# Editing a minibinder against a bacterial DUF7716 domain-containing protein

Target, the DUF7716 domain-containing protein: MNLDKFYRRKISISEVIDCARLFNDDDTDKFAKFPYIYISSDEDESILDLETVCYLDNGPKIMDGKEVFPDFVNENGLDILCSGDVFMDVYDDLDERYPNFTKDQFIDALNYYMDNDDYIEF

Starting minibinder: MNRVLAYALIEMYQNFLDAGISEEEAKRLVDETYQEVKAKGFKKPKLMQKFIRQSAVKIIRAAQ

The predicted pose of the binder on its target:
Amino acid sequence: MNLDKFYRRKISISEVIDCARLFNDDDTDKFAKFPYIYISSDEDESILDLETVCYLDNGPKIMDGKEVFPDFVNENGLDILCSGDVFMDVYDDLDERYPNFTKDQFIDALNYYMDNDDYIEF
Amino acid sequence: MNRVLAYALIEMYQNFLDAGISEEEAKRLVDETYQEVKAKGFKKPKLMQKFIRQSAVKIIRAAQ
Repeated sequence: MNLDKFYRRKISISEVIDCARLFNDDDTDKFAKFPYIYISSDEDESILDLETVCYLDNGPKIMDGKEVFPDFVNENGLDILCSGDVFMDVYDDLDERYPNFTKDQFIDALNYYMDNDDYIEF
Repeated sequence: MNRVLAYALIEMYQNFLDAGISEEEAKRLVDETYQEVKAKGFKKPKLMQKFIRQSAVKIIRAAQ
């Protein structure tokens, strides 16, 4: 699944969950990675909700001994909310254990996972 | 091993190769980082991932 049309635009976590579903359903490229999710440095990331505004972009790289974020991230004062790997790890767990999970359940699971490094139990 | 940890270490390995570190040395350095992460016992995935990225930066600088 190519998510490029969603990159570098204001998007809600609700919409990122929709992207995760499309990504999960498409296995044409086994090496594809879900994008990093960024949030404004001004936002409080301690408790997320479905309307939290975020941005998708590539993850940081290490070039010439330096950690390099995408230009868009630097230019817009963004910080990492979570990696695509974290987001999809939460998604895959819920998809397996609670296959009819709601977006409200997902956001609870994401908040729990980011605080506890563990999968939520409902 | 936590899936998130595994992915972060794979990314670290690729950064080492891109920086010109040999496969043998990159594997050794990644294993050392893994042991260090286990010993520290990070409580949040974001902090663990940041530690691994910062460790990669330090190692690559030392190799240059």

All structures and effects described here were predicted by computer, and none has been confirmed by experiment.

## Helix 1 and the loop before helix 3

The first variant, Arg3→Gln, was predicted to weaken binding relative to the starting design. Arg3, in the binder's first helix, had formed salt bridges with the target's Asp89 and Asp92. With glutamine there, the model could not place the binder reliably. Glutamine can donate hydrogen bonds but has no charge, so it was probably a poor partner for these carboxylates.

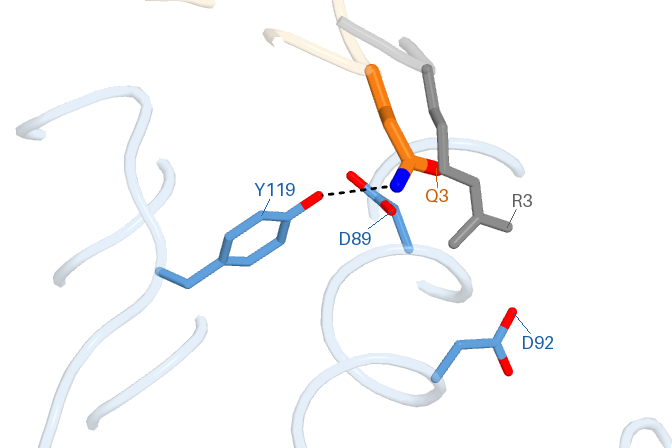
Arg3→Gln near the target's Asp89, Asp92 and Tyr119, with the old side chain in gray, the new one in orange and target residues in blue. Here and below, any dashes link polar atoms that lie close in one sampled model; the text follows the consensus of the predictions, so the two can differ.

Computed binding also went down with Arg3→Leu. Leucine offered the two aspartates neither a charge nor a side-chain hydrogen bond, and the binder's position was again uncertain. The starting design remained the working design.

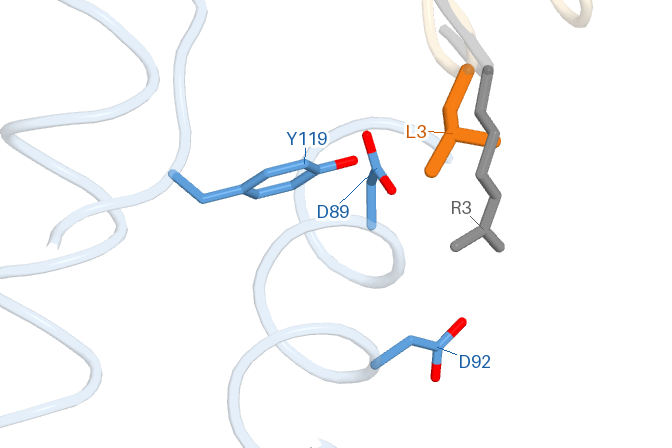
Arg3→Leu, laid onto the earlier design's pose, with the target's Asp89, Asp92 and Tyr119.

Val4→Trp + Lys46→Arg was predicted to be deleterious. Val4 had rested against the target's Val86, Asp89 and Tyr113, while Lys46, in helix 3, had made a salt bridge to the target's Glu45 and a hydrogen bond to the backbone of its Ile80. No dependable arrangement emerged for the variant. The bulky indole may have crowded the interface, but its effect could not be separated from that of the arginine.

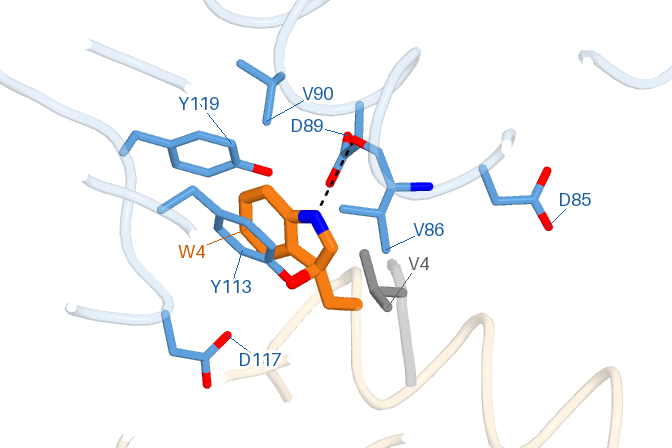
Val4→Trp among the target's Asp85, Val86, Asp89, Tyr113 and neighboring residues.

Lys44→Arg was predicted to weaken binding as well. This residue, in the loop before helix 3, had lain against the target's Asp115. Arginine preserved the positive charge, yet the docking became uncertain, a result the contacts did not explain.

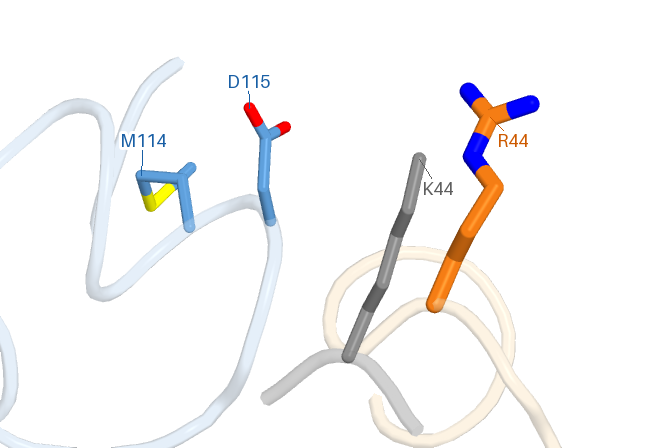
Lys44→Arg beside the target's Met114 and Asp115.

## Helix 1 and the amino terminus

With Ile10→Arg, computed binding went up sharply. Ile10, in helix 1, had made no consistent contact with the target, and the arginine only grazed the target's Ala32. Elsewhere, the binder's Arg3 gained a contact with the target's Phe31. An extra positive charge may have suited this acidic target, although such sparse new contacts did not fully account for the gain. This variant became the working design.

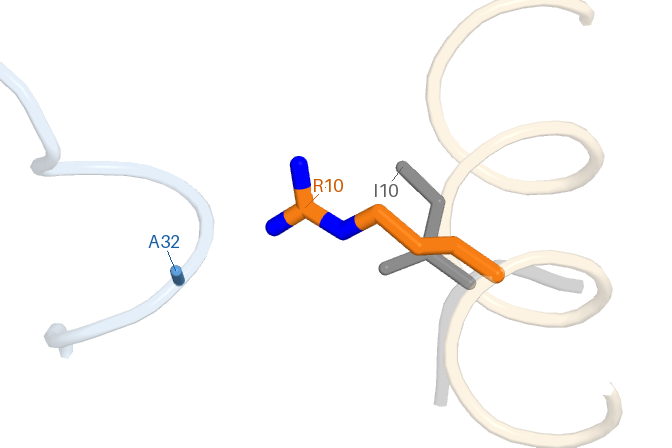
Ile10→Arg next to the target's Ala32.

On that background, Arg3→Leu + Lys43→Asn was predicted to be strongly deleterious. Arg3 had been touching Phe31 and pairing with both aspartates, and the backbone of the binder's Lys43 had been hydrogen-bonded to the backbone of the target's Asp117. The variant had no well-defined placement. Leucine at position 3 had already lowered predicted binding alone, making it a likely contributor, but the asparagine's share was unknown.

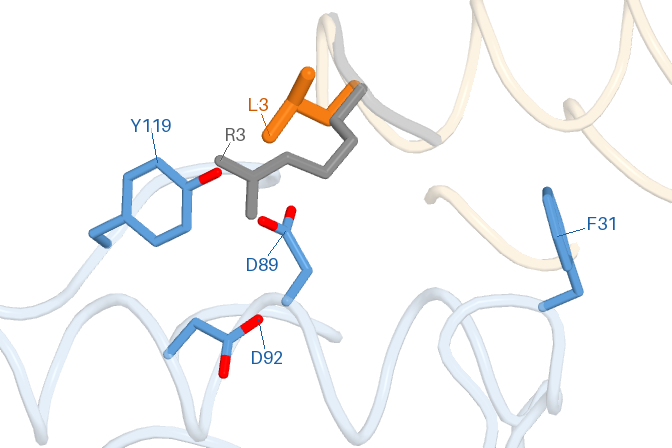
Arg3→Leu with the target's Phe31, Asp89, Asp92 and Tyr119.

Met1→Phe was predicted to weaken binding. Like the methionine, the phenylalanine at the binder's amino terminus leaned against the target's Asp117, and its backbone added a hydrogen bond to the target's Tyr113. The contacts therefore gave no clear reason for the decline, and showed that an added hydrogen bond need not improve a prediction.

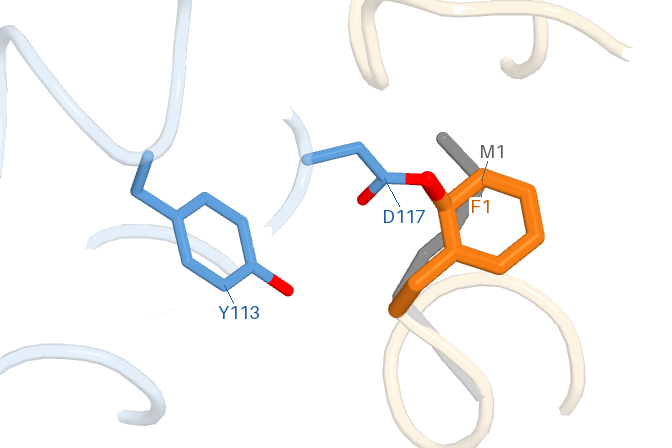
Met1→Phe beside the target's Tyr113 and Asp117.

Computed binding fell steeply with Val4→Ile. In the working design, Val4 sat against the target's Val86 and Asp89. Isoleucine is just as hydrophobic in character and only one methylene group larger, yet it left the complex poorly defined. This suggested very little spare room against the target helix.

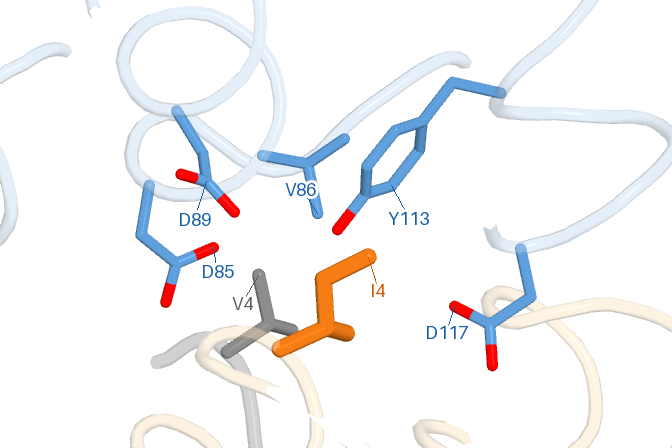
Val4→Ile among the target's Asp85, Val86, Asp89, Tyr113 and Asp117.

Val4→Arg, too, was predicted to weaken binding greatly. The nearby aspartates might have seemed to invite a positive charge, but the model found no convincing fit for the binder. Tryptophan, isoleucine and arginine differ widely in chemistry and are all larger than valine, so size was the simplest shared explanation. The working design still carried only Ile10→Arg.

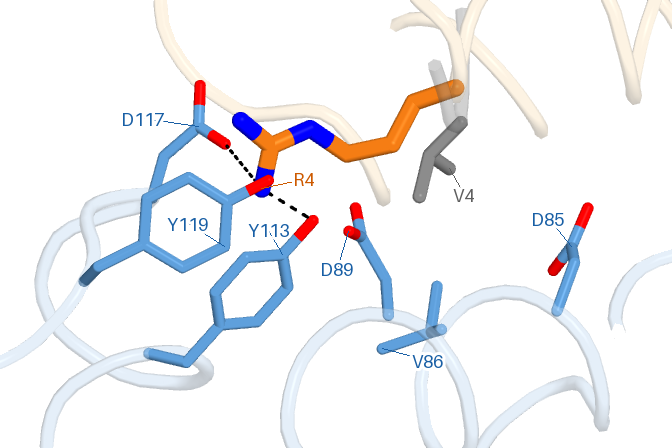
Val4→Arg near the target's Asp85, Val86, Asp89, Tyr113, Asp117 and Tyr119.

## The start of helix 3 and the target's aspartates

Pro45→Met was predicted to be highly deleterious. At the start of helix 3, Pro45 had nestled against the target's Tyr113, Met114 and Asp117. Methionine kept Tyr113, reached Val86 and made a backbone hydrogen bond to Asp117, but no longer touched Met114.

The changes spread further. The binder's Glu11, Lys46 and Ile60 gained contacts with the target's Tyr36, Leu81 backbone and Ile62, respectively, while its Lys43 lost the backbone bond to Asp117 and its Arg53 left the target's Pro60. Proline's rigid ring may have held this end of the helix in a shape that flexible methionine could not maintain.

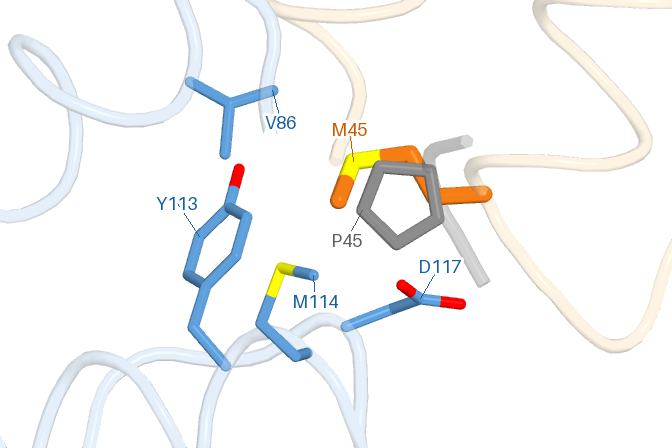
Pro45→Met with the target's Val86, Tyr113, Met114 and Asp117.

Arg3→Lys produced a large drop in computed binding. Lysine kept the salt bridge to the target's Asp89 but lost both the one to Asp92 and the contact with Phe31. Positive charge alone was evidently insufficient. Arginine's longer reach and broad, flat guanidinium group probably mattered too, which would also fit the glutamine and leucine results.

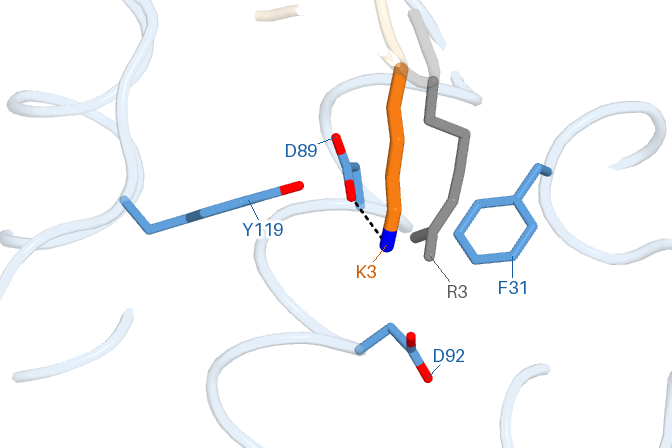
Arg3→Lys with the target's Phe31, Asp89, Asp92 and Tyr119.

Tyr7→Asn was predicted to strengthen binding substantially. The tyrosine, one helical turn beyond Val4, had pressed against the target's Ala32 and Asp85, whereas the asparagine hydrogen-bonded to Asp85. A small amide plausibly suited that carboxylate better than a bulky ring, which could shield the charge from water without satisfying it. Asn7 joined Arg10 in the working design.

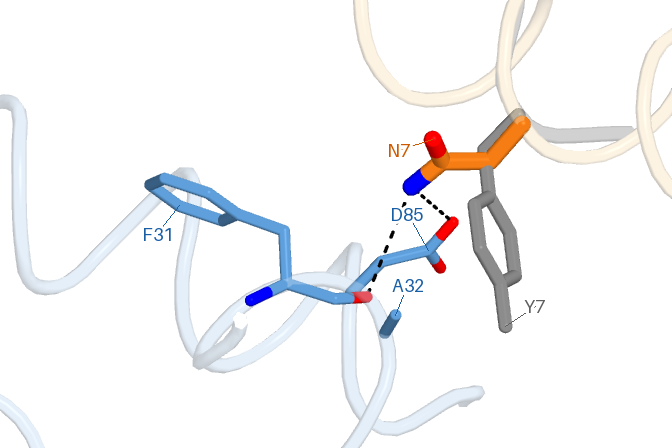
Tyr7→Asn near the target's Phe31, Ala32 and Asp85.

## Helices 2 and 3 and their surroundings

Computed binding went down markedly with Gln35→Glu + Leu47→Ala. Neither position, in helices 2 and 3 respectively, held a lasting contact with the target before or after the edits. An effect on the binder's own fold or overall charge was possible, but the interface contacts offered no explanation.

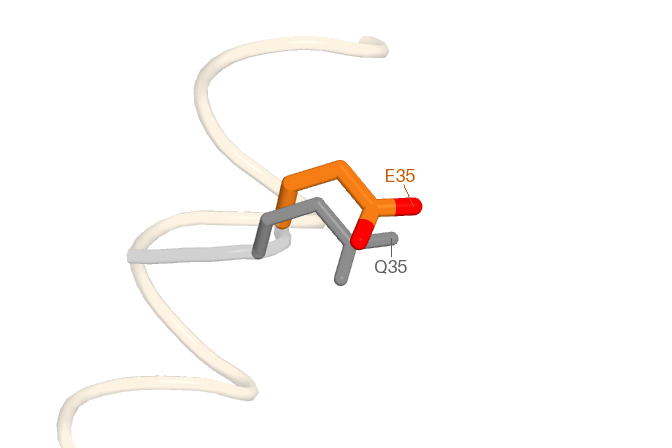
Gln35→Glu, with no target residue close enough to be drawn.

Arg3→Trp + Arg61→Thr was predicted to weaken binding severely. The edits removed Arg3's interactions with the target's Phe31, Asp89 and Asp92, along with the arginine near the end of helix 3 that had hydrogen-bonded to the backbone of the target's Gly65. The resulting placement was unreliable. Tryptophan cannot form salt bridges and threonine has a much shorter reach, so either edit could have contributed.

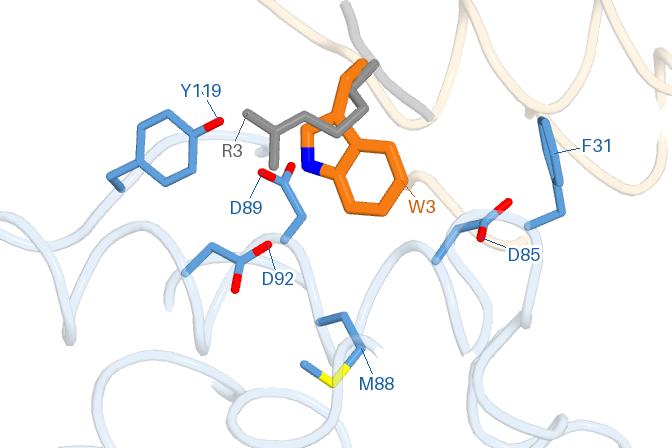
Arg3→Trp among the target's Phe31, Asp85, Met88, Asp89, Asp92 and Tyr119.

Leu47→Ala + Gln49→Glu was predicted to be beneficial. The binder shifted on the target, and the backbone of Ala47 formed a hydrogen bond to the target's Asp117, where leucine had made no regular contact. Glu49 kept glutamine's hydrogen bond to the target's Ser83, although it brought a negative charge close to Asp85.

In the new position, the binder's Met1 left Asp117 and made backbone hydrogen bonds to Asp89 and Tyr119. Arg3 exchanged Phe31 for the target's Met88 and gave up its salt bridge to Asp89, retaining the one to Asp92. The gain may have come from this overall reseating. Neither edit was tested alone, and Ala47 had fared very differently alongside Glu35, so neither could take the credit. Both entered the working design.

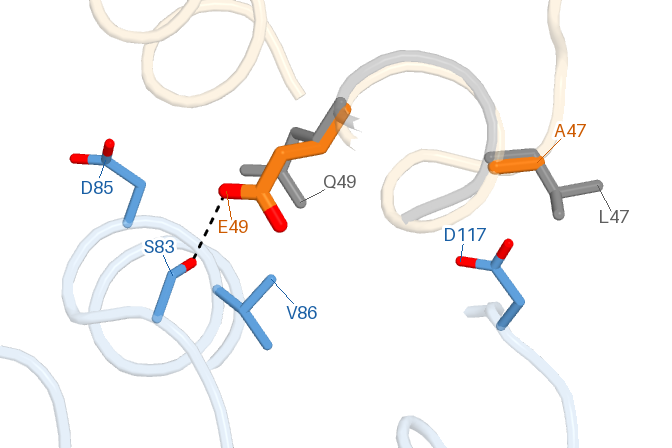
Leu47→Ala + Gln49→Glu, with the old binder laid onto the new pose, near the target's Ser83, Asp85, Val86 and Asp117.

Lys46→Gly + Val57→Glu was predicted to be strongly deleterious. By this stage, Lys46 lay across the target's Val86, Tyr113, Met114 and Asp117, hydrogen-bonding to Asp117 and the Met114 backbone. Val57 touched the target's Ile62. The variant could not be docked with any certainty. Glycine removed a well-engaged side chain and tends to loosen helices, while glutamate put a charge at a hydrophobic contact. Either or both may have been responsible.

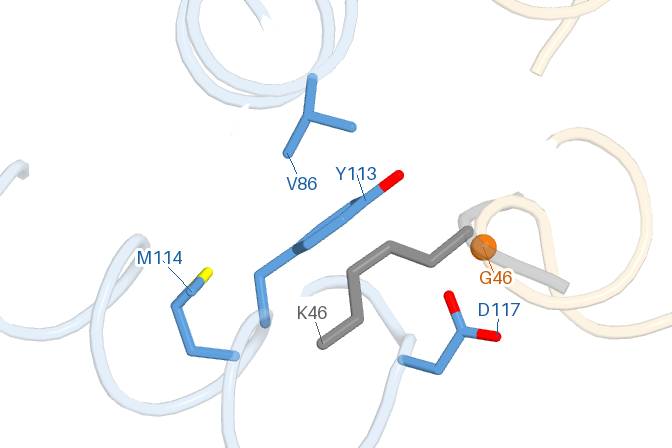
Lys46→Gly with the target's Val86, Tyr113, Met114 and Asp117.

## The interface as a whole

The best design carried Tyr7→Asn + Ile10→Arg + Leu47→Ala + Gln49→Glu. It was predicted to bind far more strongly than the starting design, with a confidently modelled interface.

Final minibinder: MNRVLANALREMYQNFLDAGISEEEAKRLVDETYQEVKAKGFKKPKAMEKFIRQSAVKIIRAAQ

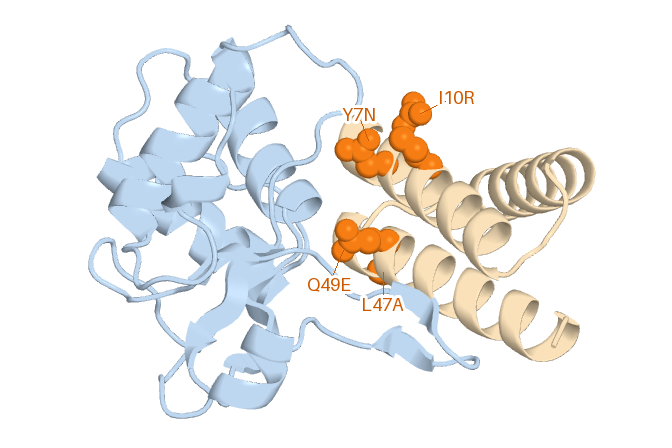
The whole final complex, with the target in pale blue, the binder in pale orange and side chains that differ from the start as orange spheres.

Along helix 1, the predictions favored arginine at position 3 facing the target's Asp92, a compact valine at position 4, and a small hydrogen-bonding amide at position 7 for the target's Asp85. They also favored arginine at position 10, which ended up against the target's Phe31.

Around the start of helix 3, they favored retaining Lys44 and the rigid Pro45, which together with the long side chain of Lys46 covered the target's Tyr113, Met114 and Asp117. Ala47 and Glu49 were supported only as a pair. Farther along, the binder's Val57 and Ile60 met the target's hydrophobic Ile62, Arg53 paired with its Glu67, and Arg61 reached its Gly65 backbone, though none of these was tested individually.

The predictions argued against replacing Arg3, enlarging Val4, putting phenylalanine at position 1 or swapping Pro45 for methionine. Even conservative exchanges, between lysine and arginine or from valine to isoleucine, lowered computed binding to this target.